The binder covers a patch of strands and adjoining loops on a pentapeptide repeat-containing protein from the Burkholderia cepacia complex. This surface mixes hydrophobic side chains, charged groups and exposed backbone. All structures and effects on binding here are a prediction model's estimates, not measurements.

Target sequence: MVLSNSNGVARMTKTTVIRRIGTNETVLSVENEIDSQSALTADIQRSRMLADAIQRAASSGVDFRSADFSNLDLRGLNLTGLDLRGADLSGSVLDSTLLTFANLADANLCGIRMVSGSLAHANLRGANLIGARISLTDMTGALFWPFDDERKSAGGKR

Starting binder, the first working design: DDIIDELDEVAEEFIEENADEAEEAVEGSEYLQPFVARDSETGELFVQLLLRDDETGELRAARFDM

Backbone model:
Amino acid sequence: MVLSNSNGVARMTKTTVIRRIGTNETVLSVENEIDSQSALTADIQRSRMLADAIQRAASSGVDFRSADFSNLDLRGLNLTGLDLRGADLSGSVLDSTLLTFANLADANLCGIRMVSGSLAHANLRGANLIGARISLTDMTGALFWPFDDERKSAGGKR
Amino acid sequence: DDIIDELDEVAEEFIEENADEAEEAVEGSEYLQPFVARDSETGELFVQLLLRDDETGELRAARFDM
């Protein structure tokens, strides 16, 4: 946290960094200027700035492999088609987030919350979903290991 | 009330009502958790059951149409 001050008004500038697990390479860096006169708390302001930065990076095709996205508020993002192999999303909130066609192979999704999002056609092979709370999420064609649709399902449909 | 708690309960009740089919799907695997999912191709809801294969440790899933 780096403080910068202009006479009697403390303005906190804090850099939030998303790094790759293992290499510690910076994937994304956001400089947050917290508005002390805002009705929003500093934590909410940082979360929204980070989410906006993640969305911009995603739209630019940034490689998110092994990115540490744990314990973040990632609601309402469009992460369609992204490469998130090995990413750590554990404990994050993904309500209304689109991960359609995303590659989440070997990703850590433990303890996520995801309501009304999409994992349609996402690659979930090797992903860890222990403790995940997922509901009303589009799961059309999501890939697990092995795909066992025709074996014992009463509905048997895709 | 958190809507996800209600939806998790719906999925659990559905699995209980379809226990024979669920028991077959769980064979050889550890039961993790069911949840209510959407199928964007049909517009319908279904229950997805997540499982972990006892032999390989890999994530599996079974689908039950509601």
């Amino acid at each position: 946290m780096v403080l910068s001050n202009s006479n009697g008004v403390a303005r906190m500038t804090k850099t939030t960094v998303i790094r790759r697990i293992g290499t510690n390479e910076t994937v994304l860096s956001v400089e947050n200027e917290i508005d002390s006169q805002s009705a929003l708390t500093a934590d909410i302001q940082r979360s929204r700035m980070l989410a906006d930065a993640i969305q911009r990076a995603a739209s630019s095709g940034v490689d998110f492999r092994s990115a540490d996205f744990s314990n973040l508020d990632l609601r309402g993002l469009n992460l369609t088609g992204l490469d998130l192999r090995g990413a750590d999303l554990s404990g994050s909130v993904l309500d209304s987030t689109l991960l359609t066609f995303a590659n989440l192979a070997d990703a850590n999704l433990c303890g996520i919350r995801m309501v009304s999002g999409s994992l349609a056609h996402a690659n979930l092979r090797g992903a860890n979903l222990i403790g995940a709370r997922i509901s009303l999420t589009d799961m059309t064609g999501a890939l697990f290991w092995p795909f066992d649709d025709e074996r014992k399902s009463a509905g048997g449909k895709r | 009330d958190d809507i996800i708690d209600e939806l998790d309960e719906v999925a659990e009740e559905f699995i209980e009502e379809n226990a024979d089919e669920a028991e077959e799907a769980v064979e050889g695997s550890e039961y993790l958790q069911p949840f209510v999912a959407r199928d964007s191709e049909t517009g319908e809801l279904f229950v997805q059951l997540l499982l972990r294969d006892d032999e390989t440790g890999e994530l599996r899933a079974a689908r039950f149409d509601m």

Replacements are always in the binder, and the residues they contact belong to the target.

Problem. Binder Asp2 forms a salt bridge with target Arg113, Asp39 hydrogen-bonds to Thr140, and Glu27 has no steady partner. What's the verdict on D2E, E27G and D39S?

Solution. Unfavourable, with weaker predicted binding. Glu2 loses the bridge, which binder Asp1 takes over, Gly27 stays out of contact, and Ser39 only grazes Asp138 and Thr140. The lost hydrogen bond may contribute.

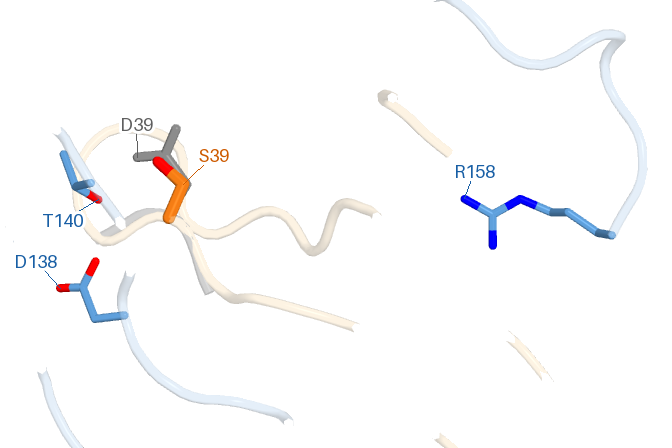
D39S near target Asp138 and Thr140, with the old side chain gray, the new one orange and target residues blue. In every panel, a dashed line is a polar contact in that particular model; only those that persist from model to model count as bonds in the text.

Problem. Binder Leu59 packs against target Leu129 and Phe144 and pairs backbones with Trp145. Is L59Q a gain or a loss?

Solution. Seemingly a gain in modelled binding, so it enters the working design. Gln59 gives up those contacts to rest on Asn128 and hydrogen-bond to the Leu129 backbone, while binder Gln33 reaches the Gly131 backbone. An amide probably suits this loop's exposed polar groups.

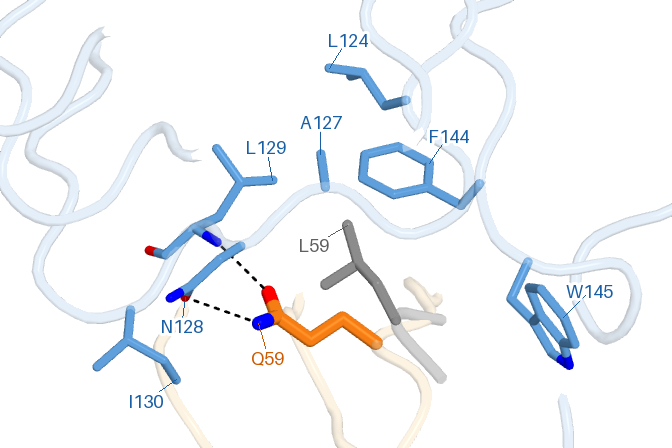
L59Q beside target Asn128, Leu129 and Phe144.

Problem. Binder Phe35 lies against target Ile134 and Met139, Ala61 against Phe144, and Arg60 brushes Phe144, Trp145 and Asp148. Are F35V, R60L and A61R likely to strengthen binding?

Solution. No, they are predicted to weaken it greatly. No reliable bound structure emerges. Losing an aromatic ring or crowding a bulky charge against Phe144 could be responsible.

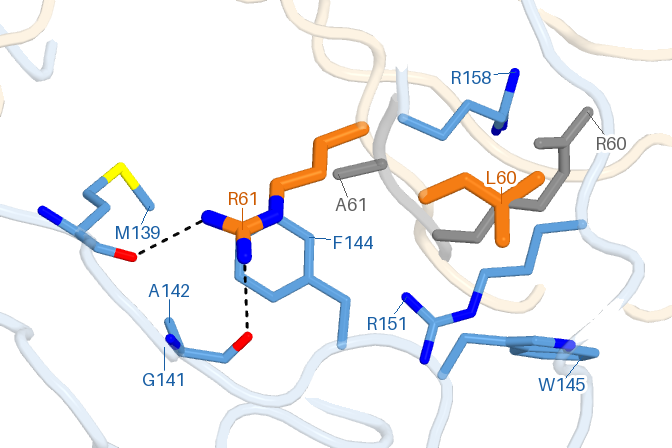
A61R and R60L near target Phe144 and Trp145.

Problem. Binder Ala37, on the first strand, touches target Met139. Determine whether binding rises after A37M.

Solution. No, predicted binding falls sharply, and the binder cannot be placed with confidence. A methyl group apparently fits where a long side chain does not.

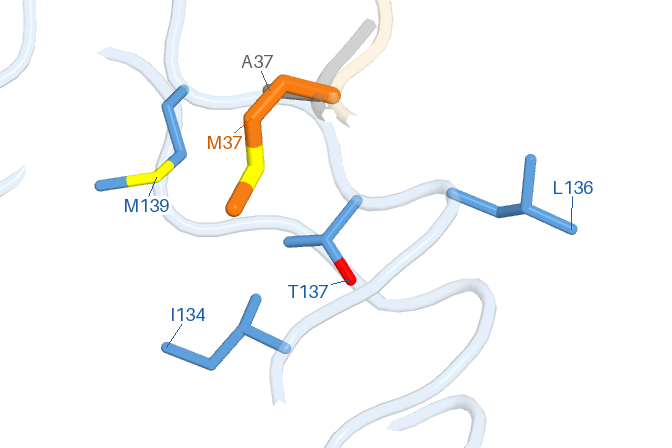
A37M beside target Ile134 and Met139.

Problem. Binder Phe35 contacts target Ile134 and Met139, and Gln48 contacts Phe144. Would F35Y with Q48M bind better or worse than the working design?

Solution. Worse, by prediction. Tyr35 hydrogen-bonds to the Leu129 backbone but leaves Met139, which Met48 now touches alongside Phe144. Binder Gln33 loses its bond to Gly131. The new contacts seemingly fail to repay the old.

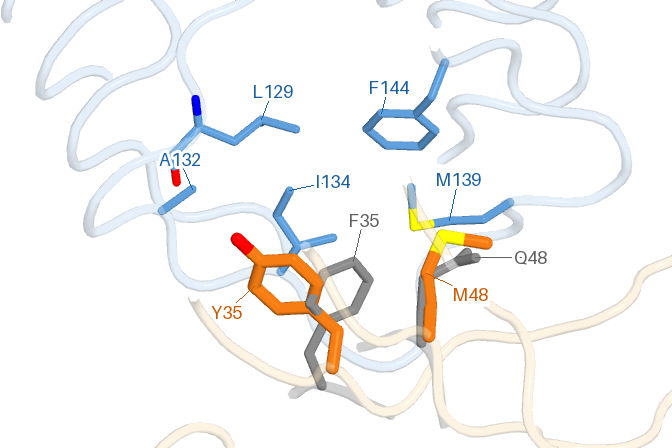
F35Y and Q48M among target Leu129, Ile134, Met139 and Phe144.

Problem. Binder Leu7 packs against target Ser135 and Leu136, Glu58 against Trp145, and Thr42 has no steady partner. Keep, cut or indifferent on L7M, T42E and E58R?

Solution. Keep all three; computed binding improves. Each position retains its partners or lack of them, and binder Glu41 gains a hydrogen bond to His121. Flexible methionine may fit better, or arginine may favor the tryptophan ring, but neither is tested alone.

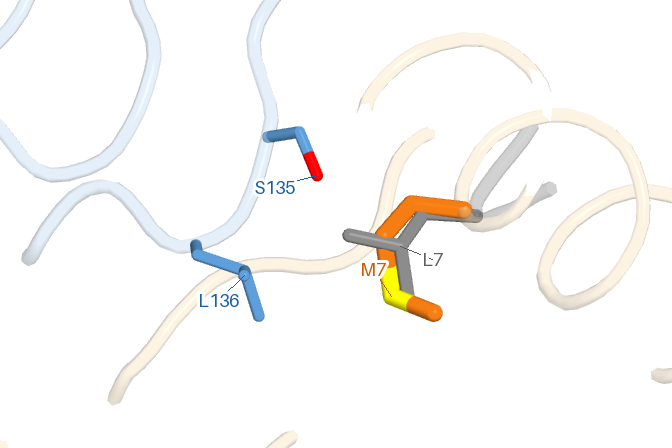
L7M against target Ser135 and Leu136.

Problem. Binder Ala19 and Val26, in the second helix, make no steady target contact. What's the verdict on A19P and V26I?

Solution. Favourable: predicted binding improves, and both carry forward. Neither new residue contacts the target, yet binder Phe35 now also reaches Leu129 and Ala132. Binder Asp2 replaces Asp8 in a bridge to Arg133, and the His121 bond disappears. A subtle adjustment of the binder's fold is plausible.

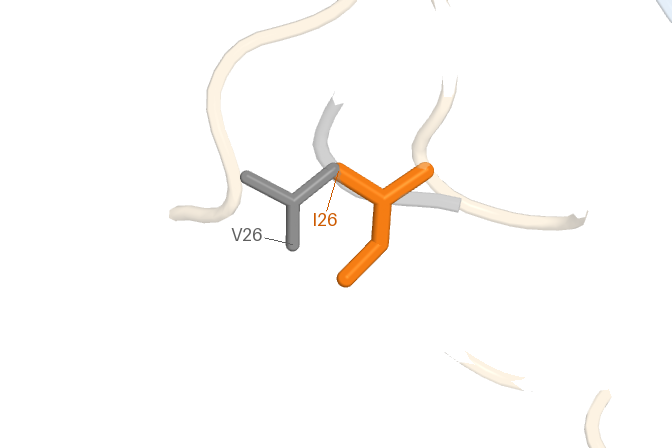
V26I, with no target residue close enough to draw.

Problem. Binder Phe35 sits among target Leu129, Ala132, Ile134 and Met139, Leu45 touches Leu136, and Arg60 touches Phe147. Do F35M, L45A and R60K make a gain or a loss?

Solution. A large predicted loss. Met35 retains only Ile134 and Met139, and Ala45 loses Leu136. Lys60 adds contacts, including a hydrogen bond to the Pro146 backbone, but thinner hydrophobic packing probably outweighs them. Binder Asp53 also nears the like-charged Asp148.

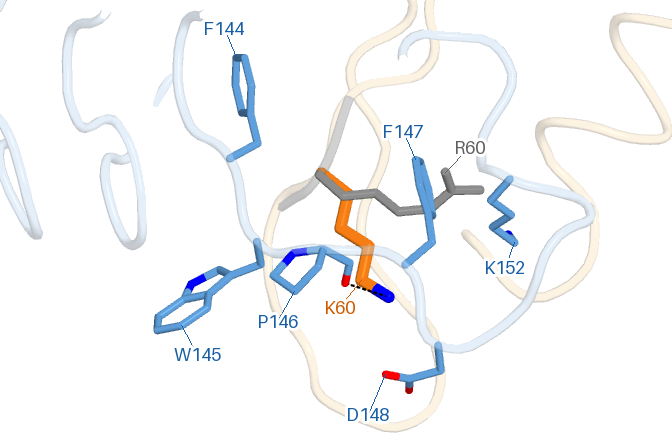
R60K near target Trp145, Pro146 and Phe147.

Problem. Binder Asp2 bridges target Arg113 and Arg133, and Ile3 touches Val115. Arg38 packs against Leu136 and Asp138, hydrogen-bonds to the Leu136 backbone, and pairs backbones with Thr137 and Met139. Are D2E, I3E and R38Y likely to strengthen binding?

Solution. No, the model suggests they weaken it. Both glutamates lose contact, though binder Asp1 engages the arginines. Tyr38 preserves the backbone pairing but lets go of Leu136. Poorer coverage of Val115 and Leu136 may be the cost.

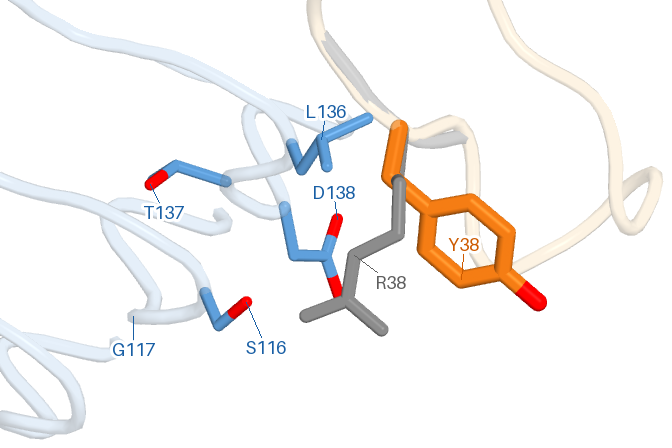
R38Y near target Leu136, Thr137 and Asp138.

Problem. Binder Phe35 fills its hydrophobic patch, Val36 pairs backbones with target Leu136, and Arg60 rests on Phe147. Determine whether binding rises after F35L, V36L and R60Q.

Solution. No, it falls steeply in the prediction. Leu36 keeps the pairing and Gln60 adds Trp145 and a bond to the Pro146 backbone, but Leu35 misses Leu129 and Ala132. Shorter reach at position 35 is again a suspect.

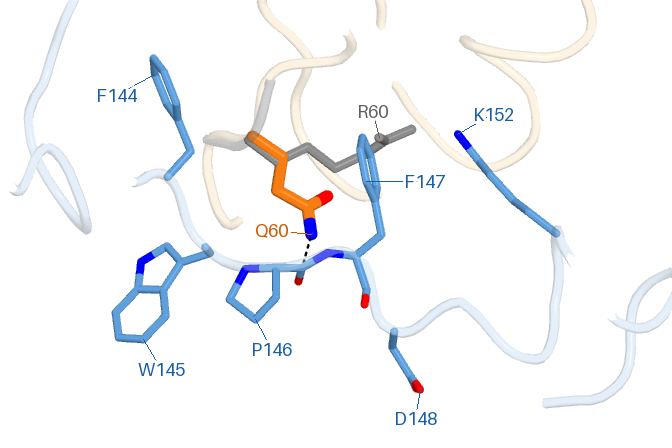
R60Q near target Trp145, Pro146 and Phe147.

Problem. Binder Ser40 hydrogen-bonds to target Asp138 and Thr140, Glu41 touches Thr140, and Phe35 spans Leu129, Ala132, Ile134 and Met139. Would F35L, S40D and E41Q bind better or worse?

Solution. Much worse than the working design, as modelled. Leu35 again covers less, Gln41 only skims the target, and Asp40 trades hydrogen bonds for a negative charge beside Asp138. Repulsion likely compounds the lost packing.

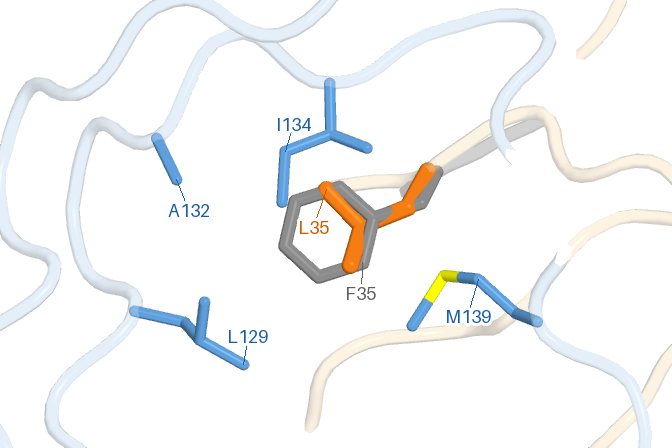
F35L among target Leu129, Ala132, Ile134 and Met139.

Problem. Binder Phe35 still has those same hydrophobic partners. Keep, cut or indifferent on F35Y alone?

Solution. Cut; predicted binding worsens. Tyr35 holds Ile134 and Met139 but loses Leu129 and Ala132, and binder Phe46 slips off Met139. The only chemical difference is a hydroxyl, which this largely nonpolar site seems to accommodate poorly.

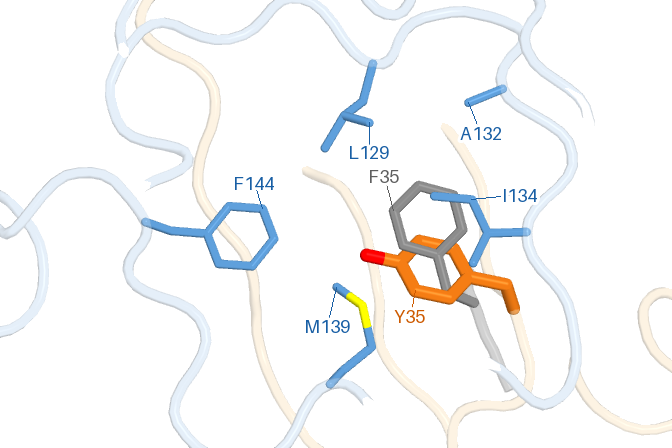
F35Y among target Leu129, Ala132, Ile134 and Met139.

Problem. Binder Glu42, in a loop, has no steady partner. What's the verdict on the reversal E42T?

Solution. Neutral. Predicted binding is about unchanged, and the working design keeps Glu42. Thr42 makes no steady contact either, so the earlier gain probably came from L7M, E58R or both. Binder Asp2 loses its bridges while Asp1 picks up Arg113, suggesting these pairings are adaptable.

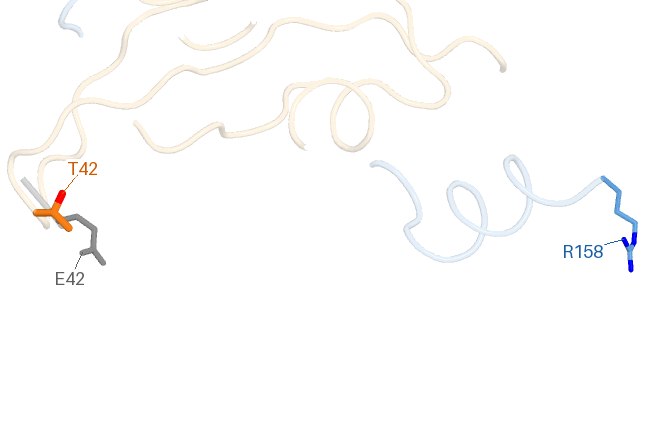
E42T near target Arg158.

Problem. Binder Asp2 bridges target Arg113 and Arg133, Arg38 grips the stretch from Leu136 to Met139, and Gln59 hydrogen-bonds to Asn128 and the Leu129 backbone. Are D2K, R38I and Q59D a gain or a loss?

Solution. Seemingly a loss in computed binding. Lys2 finds no partner, as expected for a positive charge near arginines. Ile38 maintains backbone pairing but cannot donate a side-chain hydrogen bond, and shorter Asp59 forfeits glutamine's bonds. Any of these could contribute.

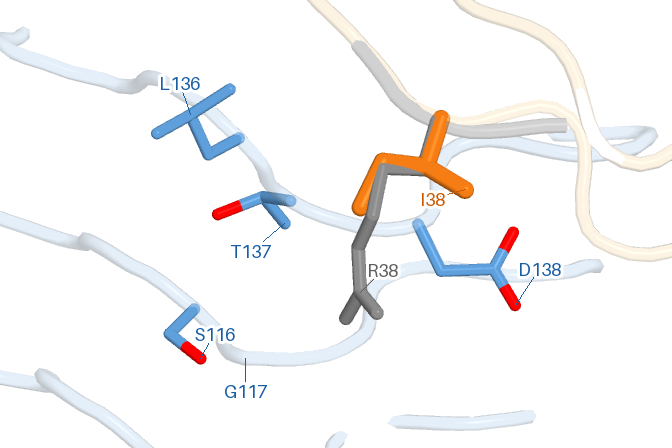
R38I near target Leu136, Thr137 and Asp138.

Problem. On the binder's second strand, Phe46 touches target Met139 and Leu50 touches Leu129. Are F46L and L50A likely to strengthen binding?

Solution. No, a large weakening is predicted. Both smaller residues lose contact, the binder shifts, and its Phe35 leaves Leu129. These side chains probably help seat the sheet on the target.

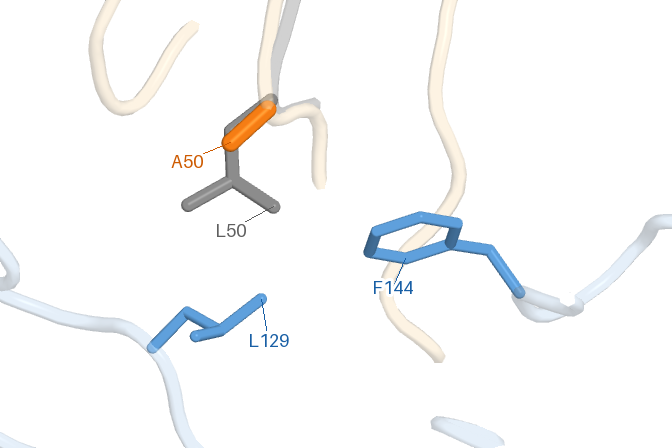
L50A near target Leu129 and Phe144.

Problem. Binder Ala37 touches target Met139, Arg38 binds along Leu136 to Met139, and Asp53 rests on Phe147 while bridging Arg151. Determine whether binding rises after A37G, R38K and D53W.

Solution. No, predicted binding drops heavily, leaving no trustworthy complex. Glycine may loosen the strand, lysine offers fewer hydrogen-bonding options, and tryptophan cannot form the salt bridge. Their shares cannot be separated.

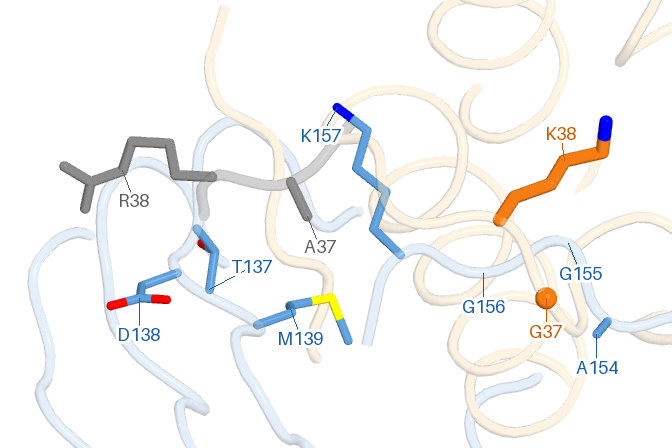
R38K and A37G laid onto the working design's pose, near target Thr137, Asp138 and Met139.

Problem. Binder Asp8 now lacks a steady partner, while Phe35 contacts target Leu129, Ala132, Ile134 and Met139. Would D8E with F35Y bind better or worse?

Solution. Worse than the working design, in the model. Longer Glu8 bridges Arg133, but binder Asp2 loses that partner, and Tyr35 again misses Leu129 and Ala132. Exchanging salt bridges apparently does not rescue the tyrosine.

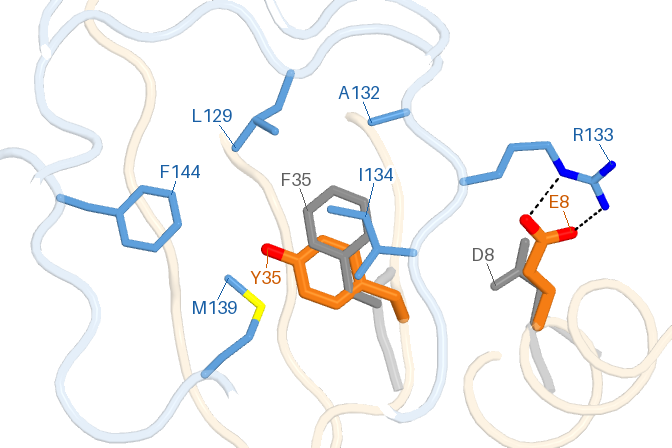
F35Y and D8E near target Arg133, Ile134 and Met139.

Problem. Binder Arg60 lies against target Phe147, while Glu24 and Glu42 have no steady partners. Keep, cut or indifferent on E24S, E42D and R60F?

Solution. Cut; expected binding worsens. Phe60 keeps Phe147 and adds Arg158, Ser24 grazes Lys152, and Asp42 stays free. Binder Phe35 loses Leu129, but the contacts offer no clear explanation.

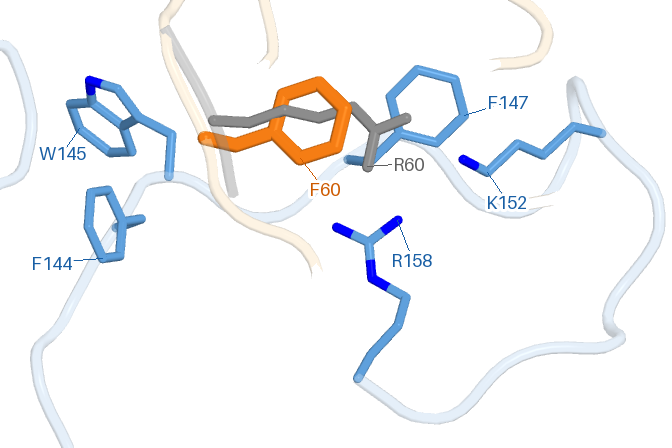
R60F near target Phe147 and Arg158.

Problem. Binder Phe35 and Ala37 both touch target Met139, with Phe35 also covering Leu129, Ala132 and Ile134. What's the verdict on F35Y and A37V?

Solution. Strongly unfavourable, with much weaker predicted binding. Val37 still touches Met139, but Tyr35 retains only Ile134, and binder Phe46 and Gln48 both lose Met139. The drop exceeds that of F35Y alone, suggesting that branched valine crowds its neighbours off the methionine.

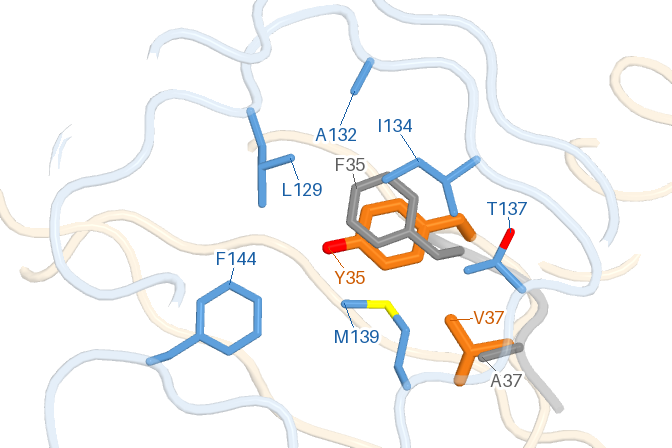
F35Y and A37V near target Ile134 and Met139.

The best design overall carries L7M, A19P, V26I, T42E, E58R and L59Q, and is predicted to bind far better than the start: DDIIDEMDEVAEEFIEENPDEAEEAIEGSEYLQPFVARDSEEGELFVQLLLRDDETGRQRAARFDM

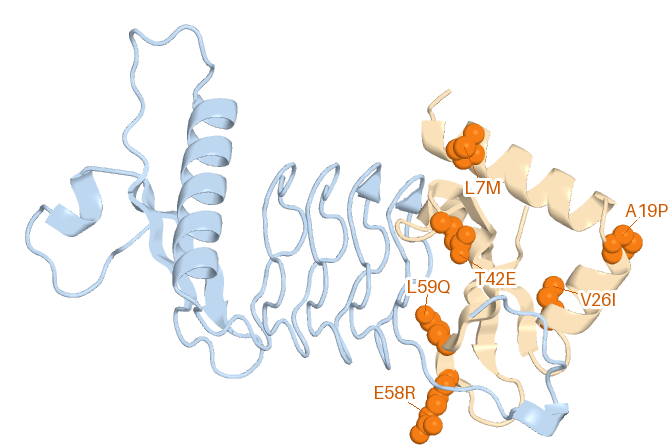
The whole final complex, with the target pale blue, the binder pale orange and side chains that differ from the start as orange spheres.

The predictions favor a binder whose first strand pairs its backbone, at positions 36 and 38, with target Leu136, Thr137 and Met139. Beside it they favor phenylalanine at 35 for the patch of Leu129, Ala132, Ile134 and Met139, and small alanine at 37. Large hydrophobic residues at binder positions 45, 46 and 50 appear to complete the packing.

At the edges, the models favor binder Gln59 for target Asn128 and the Leu129 backbone. Less directly, they support binder Arg38 and Ser40 around target Asp138, and acidic residues facing Arg113, Arg133 and Arg151. Binder Met7, Arg58, Pro19 and Ile26 are favored only as parts of combinations.

The predictions argue against adding a hydroxyl or removing the ring at binder position 35, enlarging position 37, trimming the second strand's hydrophobic residues, or placing an acid beside target Asp138. A new hydrogen bond or salt bridge does not appear to make up for lost central packing.